Fitting a minibinder to the helical face of HxsD

How does a small protein hold a helical surface that is part charged and part oily? That is the problem posed by this site on HxsD, a His-Xaa-Ser system protein from Gammaproteobacteria. Arginines and acidic residues lie among its nonpolar side chains, so a partner must cover hydrocarbon without stranding charges away from water. Every effect on binding described here comes from computation on modelled structures, not from experiment.

The target sequence, possibly a single domain, is: MTWPVTLQLDERAYSLSVAQRTAYSVADDFAVEVQSQEHRITLVVMPNSASVTAESLPSDHVRALILQQLNDFALRERVQQETAGIRETLILTAFAGCSR

The starting binder, 79 residues long, is: DLLSFYKSIVSELKIDGNYITFKFRKKKDKKKFSKYYEDIIKYFFEILSEDLLDFFSGNNFEVNIEKEDDSYYLKAKKL

Backbone model:
Amino acid sequence: MTWPVTLQLDERAYSLSVAQRTAYSVADDFAVEVQSQEHRITLVVMPNSASVTAESLPSDHVRALILQQLNDFALRERVQQETAGIRETLILTAFAGCSR
Amino acid sequence: DLLSFYKSIVSELKIDGNYITFKFRKKKDKKKFSKYYEDIIKYFFEILSEDLLDFFSGNNFEVNIEKEDDSYYLKAKKL
């Protein structure tokens, strides 16, 4: 078992916001440093000292956990972008229906 | 296309003088979506809920979220 576990990400595939949300979401088990340089994002993952079990996890398991969170947040970000117009229309329609 | 999909999952918008109700995904279809589409529906509902909370809470509305089986409801009541 070798720490740190490092993930190299293309900023075009995963935004900095997605990476930061991922780091926050796993903070109970992992200390994640998010580095952004030259349109690349690097996640440097260490076990959280407060977690009894995180240090014993295999590197491939840790990468899979982090990737799952990255992909979940990336999908959420895509939905936010694709639905912006529809959401605006729904809100304006609802407001017009209940305004004076 | 994706735009048509998003439009299809908001199956009901009701406006009663004191209430606004959004319903996502009709229960009567009974088909399970794949995890991918279930997650898309969930995220769309969550994001729209955030937008509605932000927009209507400052306009004297009470916003409530309900889930029944495989449908999501977002209700806003004008106070």

All substitutions are in the binder. Each candidate is compared with the reference, the best design so far, and its substitutions carry forward only if it improves on that reference.

Q: What happens with p.Tyr36Glu in helix 2 and p.Lys78Arg in strand 4?

A: Predicted binding is essentially unchanged, so the starting design remains the reference. Glu36 still touches target Leu75 and replaces tyrosine's hydrogen bond to target Arg78 with a salt bridge. The binder's own Arg78 hydrogen-bonds to the backbone of target Cys98, which lysine only grazed. Binder Val10 loses target Leu90, however, and gains and losses may cancel.

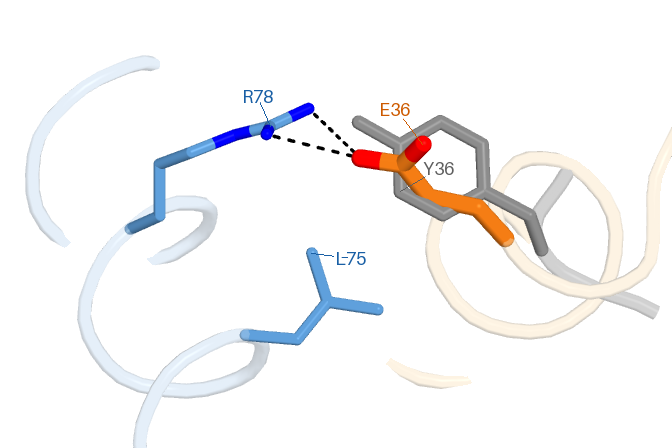
The p.Tyr36Glu site beside target Leu75 and Arg78, with the old side chain gray, the new one orange and target residues blue. The close-ups each come from a single predicted structure, whose polar contacts are dashed; the text goes by what most predictions agree on, which may be fewer bonds.

Q: Suppose p.Lys78Arg comes with p.Phe44Ile in helix 2?

A: This is predicted to diminish binding sharply, and no reliable complex emerges. Phe44 lies against target Thr83 and Arg87, a span the smaller, branched isoleucine may fail to cover. Since the previous candidate tolerates p.Lys78Arg, suspicion falls on position 44.

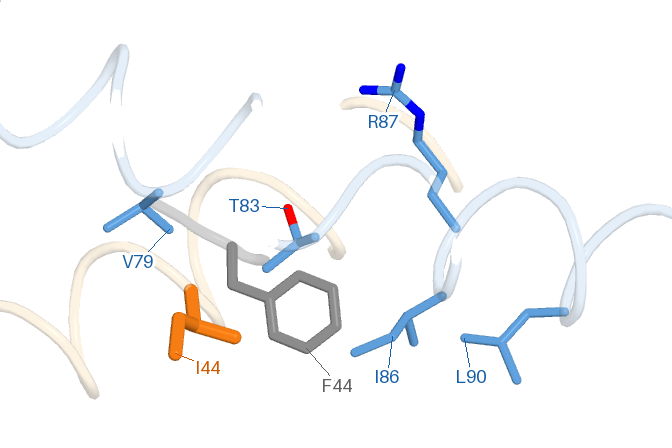
The p.Phe44Ile site with target Thr83, Ile86 and Arg87.

Q: How do p.Ile40Pro and p.Ile47Val, both in helix 2, fare?

A: They are predicted to diminish binding greatly, leaving the binder's placement uncertain. Ile40 covers target Leu75 and Val79, while Ile47 touches target Arg76, Val79, Gln80 and Arg87. Proline lacks the backbone hydrogen a helix needs and valine has less reach, so either could be responsible.

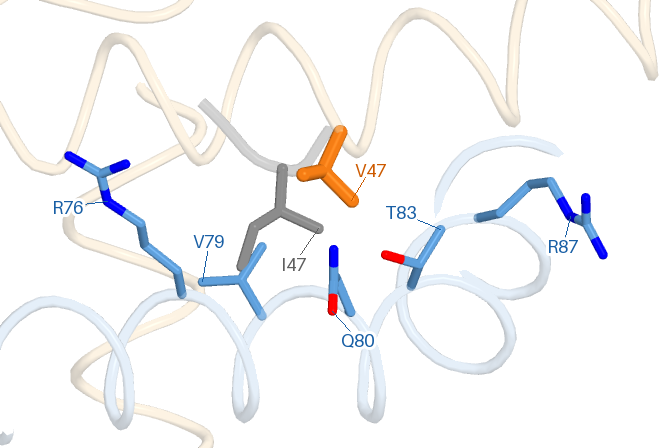
The p.Ile47Val site among target Arg76, Val79, Gln80 and Arg87.

Q: What about p.Asp39Phe and p.Phe44Met in the same helix?

A: The pair is predicted to diminish binding severely. Replacing Asp39 removes a negative charge near target Asp72, which sounds helpful, yet the model finds no dependable docking. Flexible methionine may be a poor stand-in for the flat ring against target Thr83 and Arg87, though the new phenylalanine could also contribute.

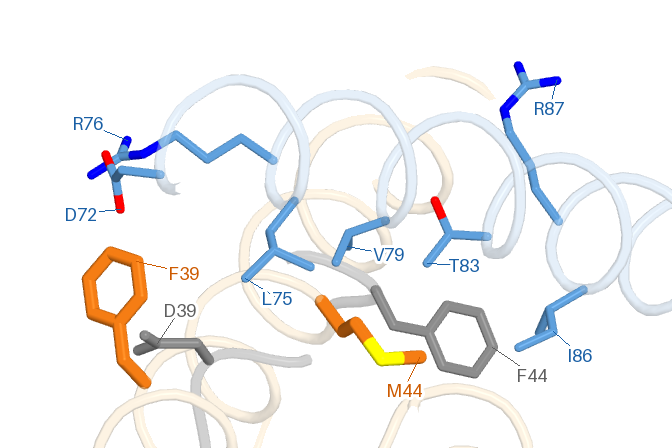
The p.Phe44Met and p.Asp39Phe sites, with target Asp72, Thr83 and Arg87.

Q: Staying in helix 2, what follows from p.Phe45Met and p.Asp51Gln?

A: Together they are predicted to diminish binding. Neither residue at 45 keeps contact with the target. Asp51 forms a salt bridge with target Arg87 and touches target Ile91, whereas Gln51 meets Arg87 with a neutral hydrogen bond and leaves Ile91. Binder Glu50 also loses its bridge to target Arg76. Weaker charge pairing plausibly outweighs a new hydrogen bond from binder Tyr43 to target Asp72.

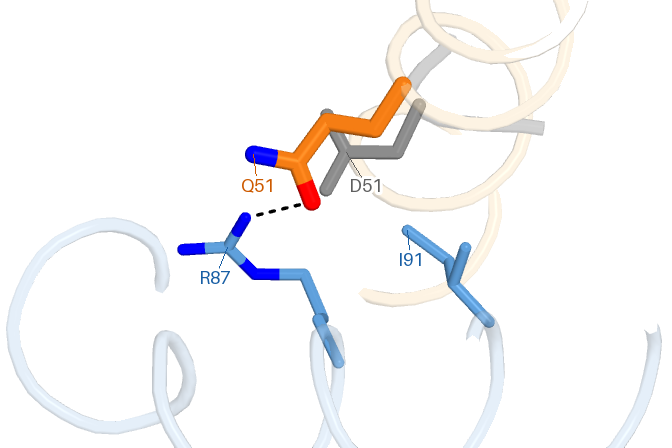
The p.Asp51Gln site with target Arg87 and Ile91.

Q: What if p.Tyr6Gln in helix 1 accompanies p.Tyr36Glu?

A: The combination is predicted to diminish binding steeply, with no trustworthy arrangement of the chains. Tyr6 hydrogen-bonds to target Glu82 and rests against Glu82, Thr83 and Ile86. Glutamine can hydrogen-bond but has no broad nonpolar face. Glu36 is tolerated in the first candidate, making position 6 the likelier cause.

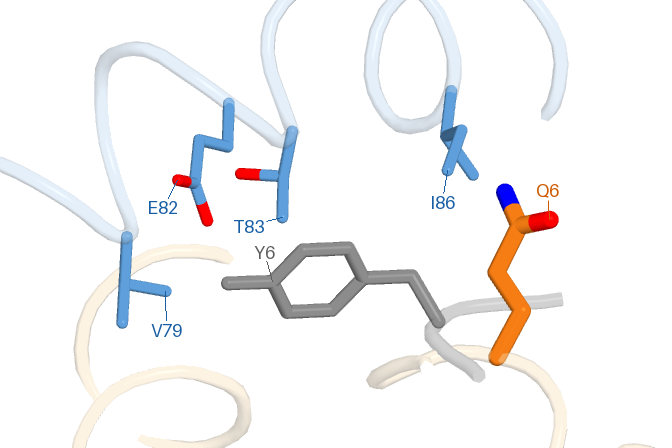
The p.Tyr6Gln variant overlaid on the earlier design's pose, with target Glu82, Thr83 and Ile86.

Q: And p.Tyr6Phe with p.Lys78Asp?

A: These are predicted to diminish binding drastically, and the modelled complex becomes unreliable. Phenylalanine keeps the ring but lacks the hydroxyl that can bond to target Glu82. Aspartate shortens binder residue 78 and reverses its charge near target Cys98. The two effects cannot be separated.

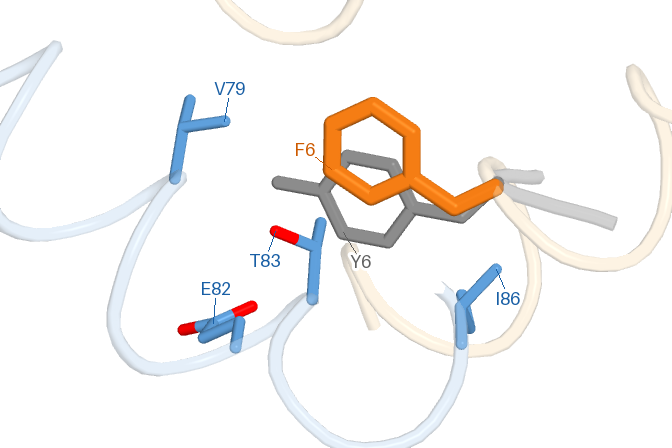
The p.Tyr6Phe site near target Glu82, Thr83 and Ile86.

Q: What do p.Ile40Tyr and p.Tyr43Trp do in helix 2?

A: They are predicted to diminish binding. Trp43 touches the same target residues as tyrosine: Leu75, Arg76 and Val79. Tyr40 keeps target Leu75 and Val79, reaches Thr83 and hydrogen-bonds to Glu82, but binder Tyr6 loses its hold on that glutamate. The added bulk may simply compete with an existing contact.

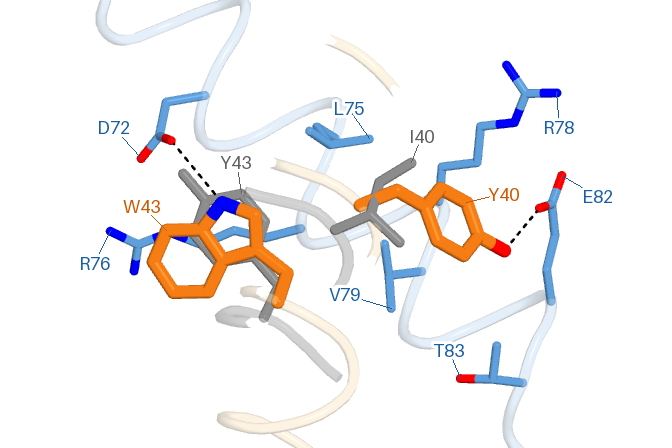
The p.Tyr43Trp and p.Ile40Tyr sites, with target Leu75, Arg76, Val79 and Glu82.

Q: What comes of p.Ile20Val in strand 2 with p.Lys78Arg?

A: This candidate is predicted to boost binding, and it becomes the reference. Val20 touches target Ala94 and Cys98 as isoleucine did, while binder Arg78 again bonds to the Cys98 backbone. Binder Asp39 no longer sits close to the like charge of target Asp72, though binder Leu13 loses target Thr93. The hydrogen bond and a smaller neighbour for Cys98 may both help, but neither substitution is tested alone.

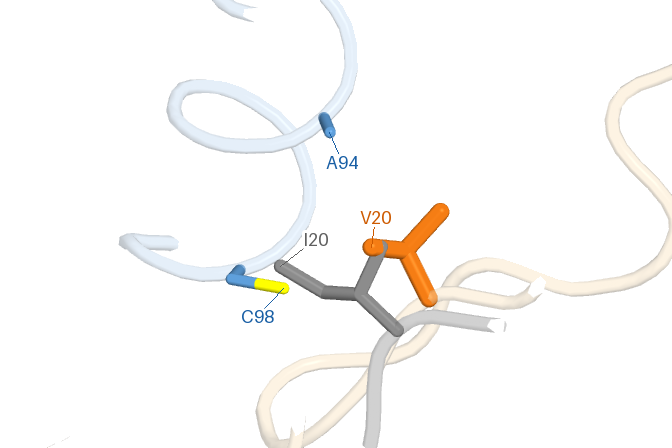
The p.Ile20Val site facing target Ala94 and Cys98.

Q: How does this reference respond to p.Tyr6Leu and p.Asp51Gln?

A: The two are predicted to diminish binding. Leu6 touches only target Glu82, giving up the hydrogen bond as well as Thr83 and Ile86. Gln51 again trades the salt bridge to target Arg87 for a hydrogen bond, and binder Phe44 and Ile47 lose contact with that arginine. New contacts elsewhere, including two with target Ile86, apparently do not compensate.

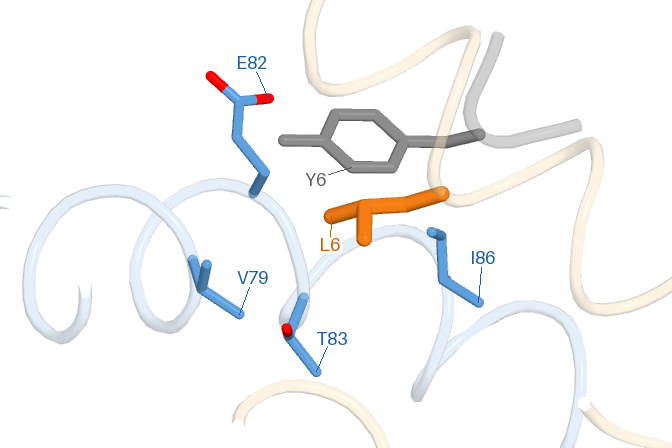
The p.Tyr6Leu site with target Glu82, Thr83 and Ile86.

Q: What about p.Leu3Phe in helix 1 and p.Val63Ala in strand 3?

A: They are predicted to boost binding, and both join the reference. Leu3 touched target Ile86, yet Phe3 has no persistent target contact, nor does either residue at 63. Elsewhere, binder Leu13, Phe44 and Leu48 gain target Gly97, Ile86 and Leu90, respectively. Binder Val10 loses Leu90, and Tyr6 gives up its former contacts with target Glu82, bonding to that residue's backbone instead. The binder may settle differently, but the contacts do not clearly explain the gain.

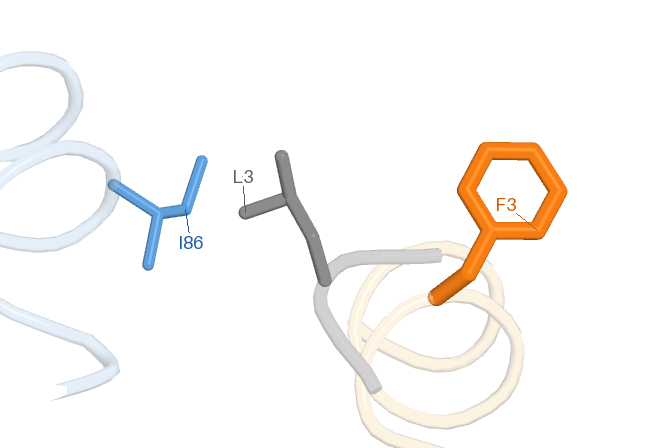
The p.Leu3Phe site near target Ile86.

Q: What happens with p.Asp1Ser at the amino terminus and p.Asp51Leu?

A: This is predicted to diminish binding heavily, and no convincing complex forms. Asp1 has no regular partner on the target, so attention goes to position 51. Leucine might suit target Ile91, but it offers the charge of target Arg87 neither a salt bridge nor a hydrogen bond.

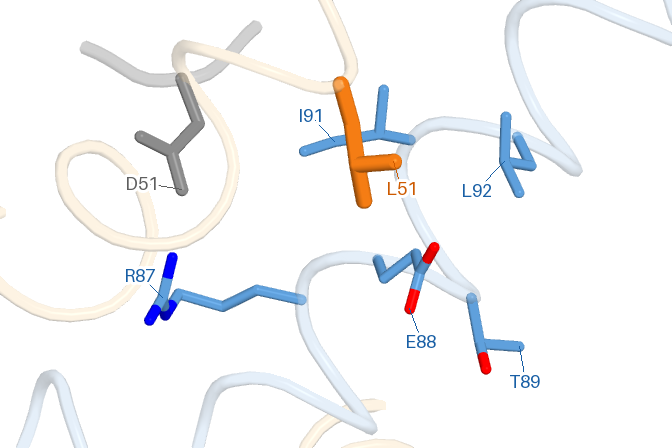
The p.Asp51Leu variant overlaid on the earlier design's pose, with target Arg87 and Ile91.

Q: How do p.Tyr43Arg and p.Leu48Met in helix 2 compare with the reference?

A: They are predicted to diminish binding markedly, and the binder docks in a different position. Arg43 forms a salt bridge with target Asp72 and keeps Leu75, but it loses Val79 and brings positive charge close to target Arg76. Met48 touches target Thr83 in place of Arg87 and Leu90, and binder Leu13 and Phe22 lose their contacts with target Gly97 and Ala94. One new bridge seems poor payment for the disrupted fit.

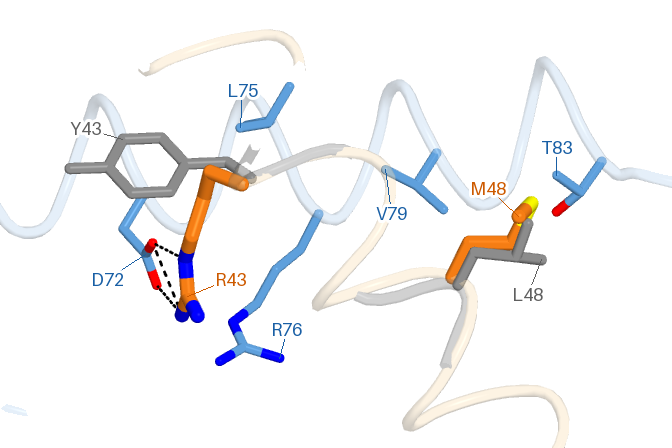
The p.Tyr43Arg and p.Leu48Met sites, with the old binder overlaid on the new pose near target Asp72, Arg76 and Thr83.

Q: And p.Phe44Tyr with p.Phe55Asp, also in helix 2?

A: The pair is predicted to diminish binding substantially, again repositioning the binder. Tyr44 bonds to target Glu82 and touches Val79 and Thr83, leaving Ile86 and Arg87. Asp55 pairs with target Arg87, abandoning the oily target residues Ile91 and Phe95 that Phe55 covered. The new polar groups may find their partners at the expense of nonpolar packing.

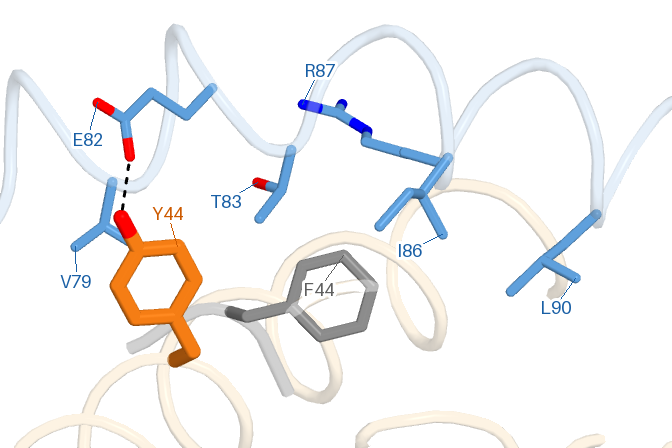
The p.Phe44Tyr site with target Glu82, Thr83, Ile86 and Arg87.

Q: What if p.Val20Ile restores the original residue, alongside p.Leu48Met?

A: This is predicted to diminish binding. Ile20 touches target Ala94 as well as Cys98, where Val20 now touches only Cys98, and Met48 keeps leucine's contacts with target Arg87 and Leu90. Binder Phe3 and Phe22 gain contacts, while Leu13 loses target Gly97. These changes do not account for the decline, though methionine's flexibility may carry a cost.

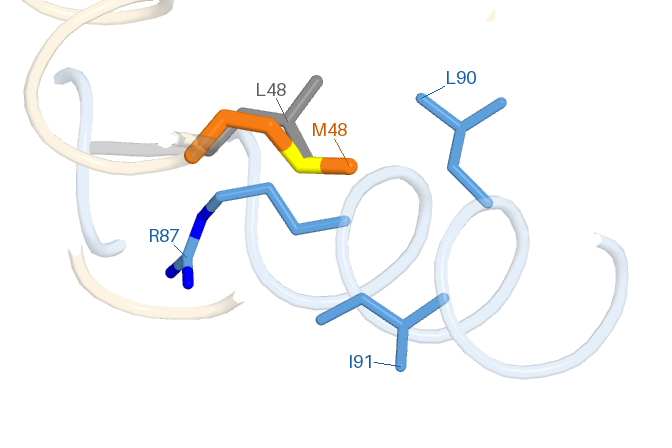
The p.Leu48Met site against target Arg87 and Leu90.

Q: What follows from p.Tyr6Met and p.Arg78Met?

A: They are predicted to diminish binding severely, leaving no well-defined complex. In the reference, Tyr6 bonds to the backbone of target Glu82 and binder Arg78 to that of target Cys98. Methionine's side chain can donate neither hydrogen bond, so two widely separated anchors probably go at once.

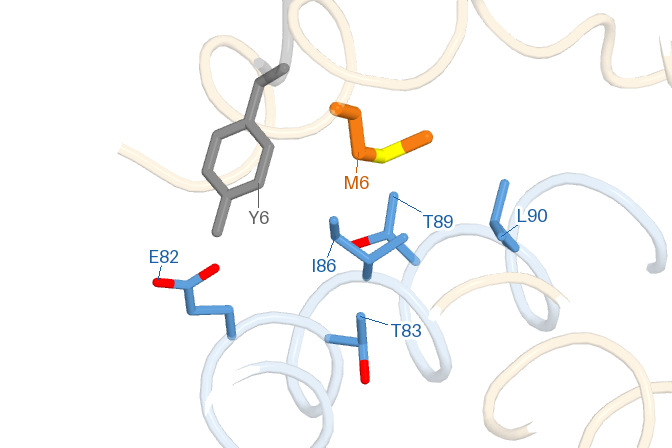
The p.Tyr6Met site with target Glu82, Thr83 and Ile86.

Q: How do p.Leu48Tyr and p.Phe56Asn in helix 2 fare?

A: These are predicted to diminish binding sharply, and the binder cannot be placed reliably. Tyrosine may be too bulky where Leu48 meets target Arg87 and Leu90. Small, polar asparagine is unlikely to replace Phe56 over target Ala94, Phe95 and Cys98. Either could be decisive.

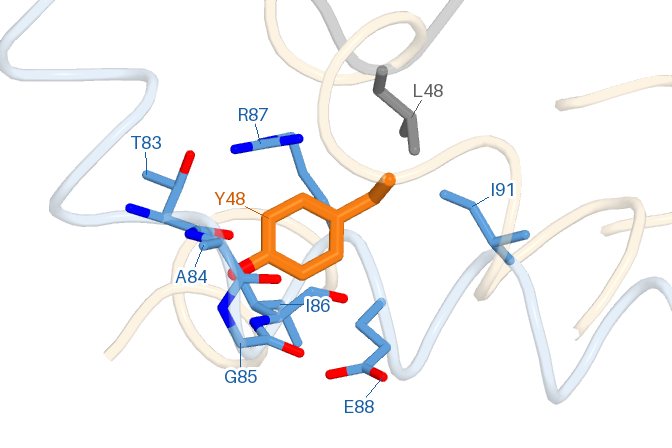
The p.Leu48Tyr variant overlaid on the earlier design's pose, near target Ile86, Arg87 and Ile91.

Q: Suppose p.Phe44Tyr comes with p.Arg78Met?

A: The candidate is predicted to diminish binding greatly, with its docking left in doubt. It adds a hydroxyl where Phe44 nestles against target Thr83, Ile86 and Arg87, and removes the group that bonds to the backbone of target Cys98. A hydroxyl needs room and a partner, which this spot may not supply.

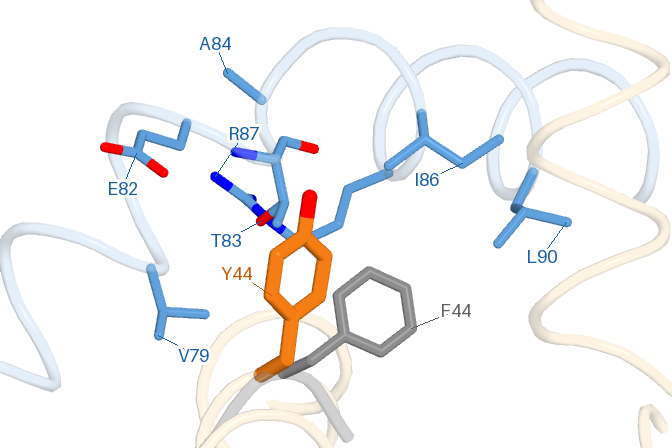
The p.Phe44Tyr variant overlaid on the earlier design's pose, with target Thr83, Ile86 and Arg87.

Q: What about p.Tyr6Gln together with p.Phe44Tyr?

A: They are predicted to diminish binding steeply, and the model offers no credible complex. Both reference rings touch target Thr83 and Ile86, so removing one and making the other more polar probably undermines a shared patch.

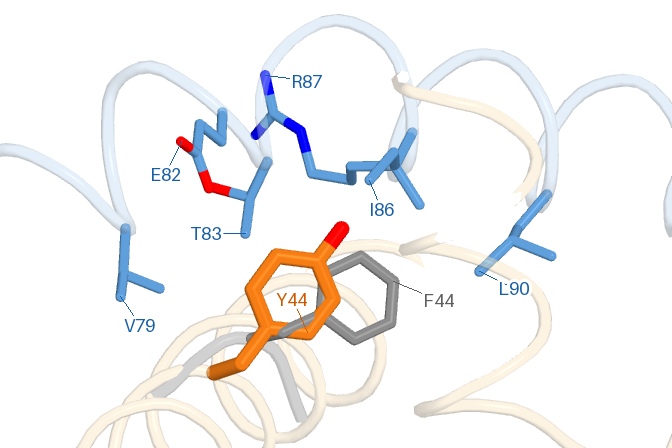
The p.Phe44Tyr site among target Thr83, Ile86, Arg87 and Leu90.

The best design overall carries p.Leu3Phe, p.Ile20Val, p.Val63Ala and p.Lys78Arg. It is predicted to bind better than the starting design, and its interface is modelled with confidence.

Its sequence is: DLFSFYKSIVSELKIDGNYVTFKFRKKKDKKKFSKYYEDIIKYFFEILSEDLLDFFSGNNFEANIEKEDDSYYLKAKRL

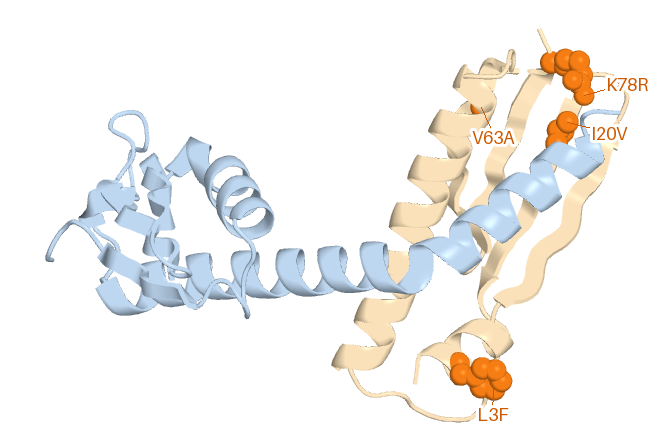
The whole final complex, with the target pale blue, the binder pale orange and side chains that differ from the start as orange spheres.

What, then, does this target want? Because substitutions come in pairs, single-position preferences remain inferences. The predictions favor a largely nonpolar face on binder helix 2: Ile40, Tyr43 and Ile47 around target Val79, Phe44 against target Thr83 and Ile86, Leu48 against target Leu90, and Leu52, Phe55 and Phe56 along target Ile91 and Phe95. Binder Tyr6 supplies both a ring and a hydrogen bond. Every candidate that replaces Tyr6 or Phe44 fares worse.

They also favor acids facing the target's arginines, with Asp51 at Arg87 and Glu46 and Glu50 at Arg76. Near target Cys98, the preferred pairing is compact valine at binder position 20 and hydrogen-bonding arginine at binder position 78.

The predictions argue against neutralizing Asp51, putting proline into helix 2, enlarging side chains that already fit, and trading nonpolar coverage for an extra salt bridge or hydrogen bond.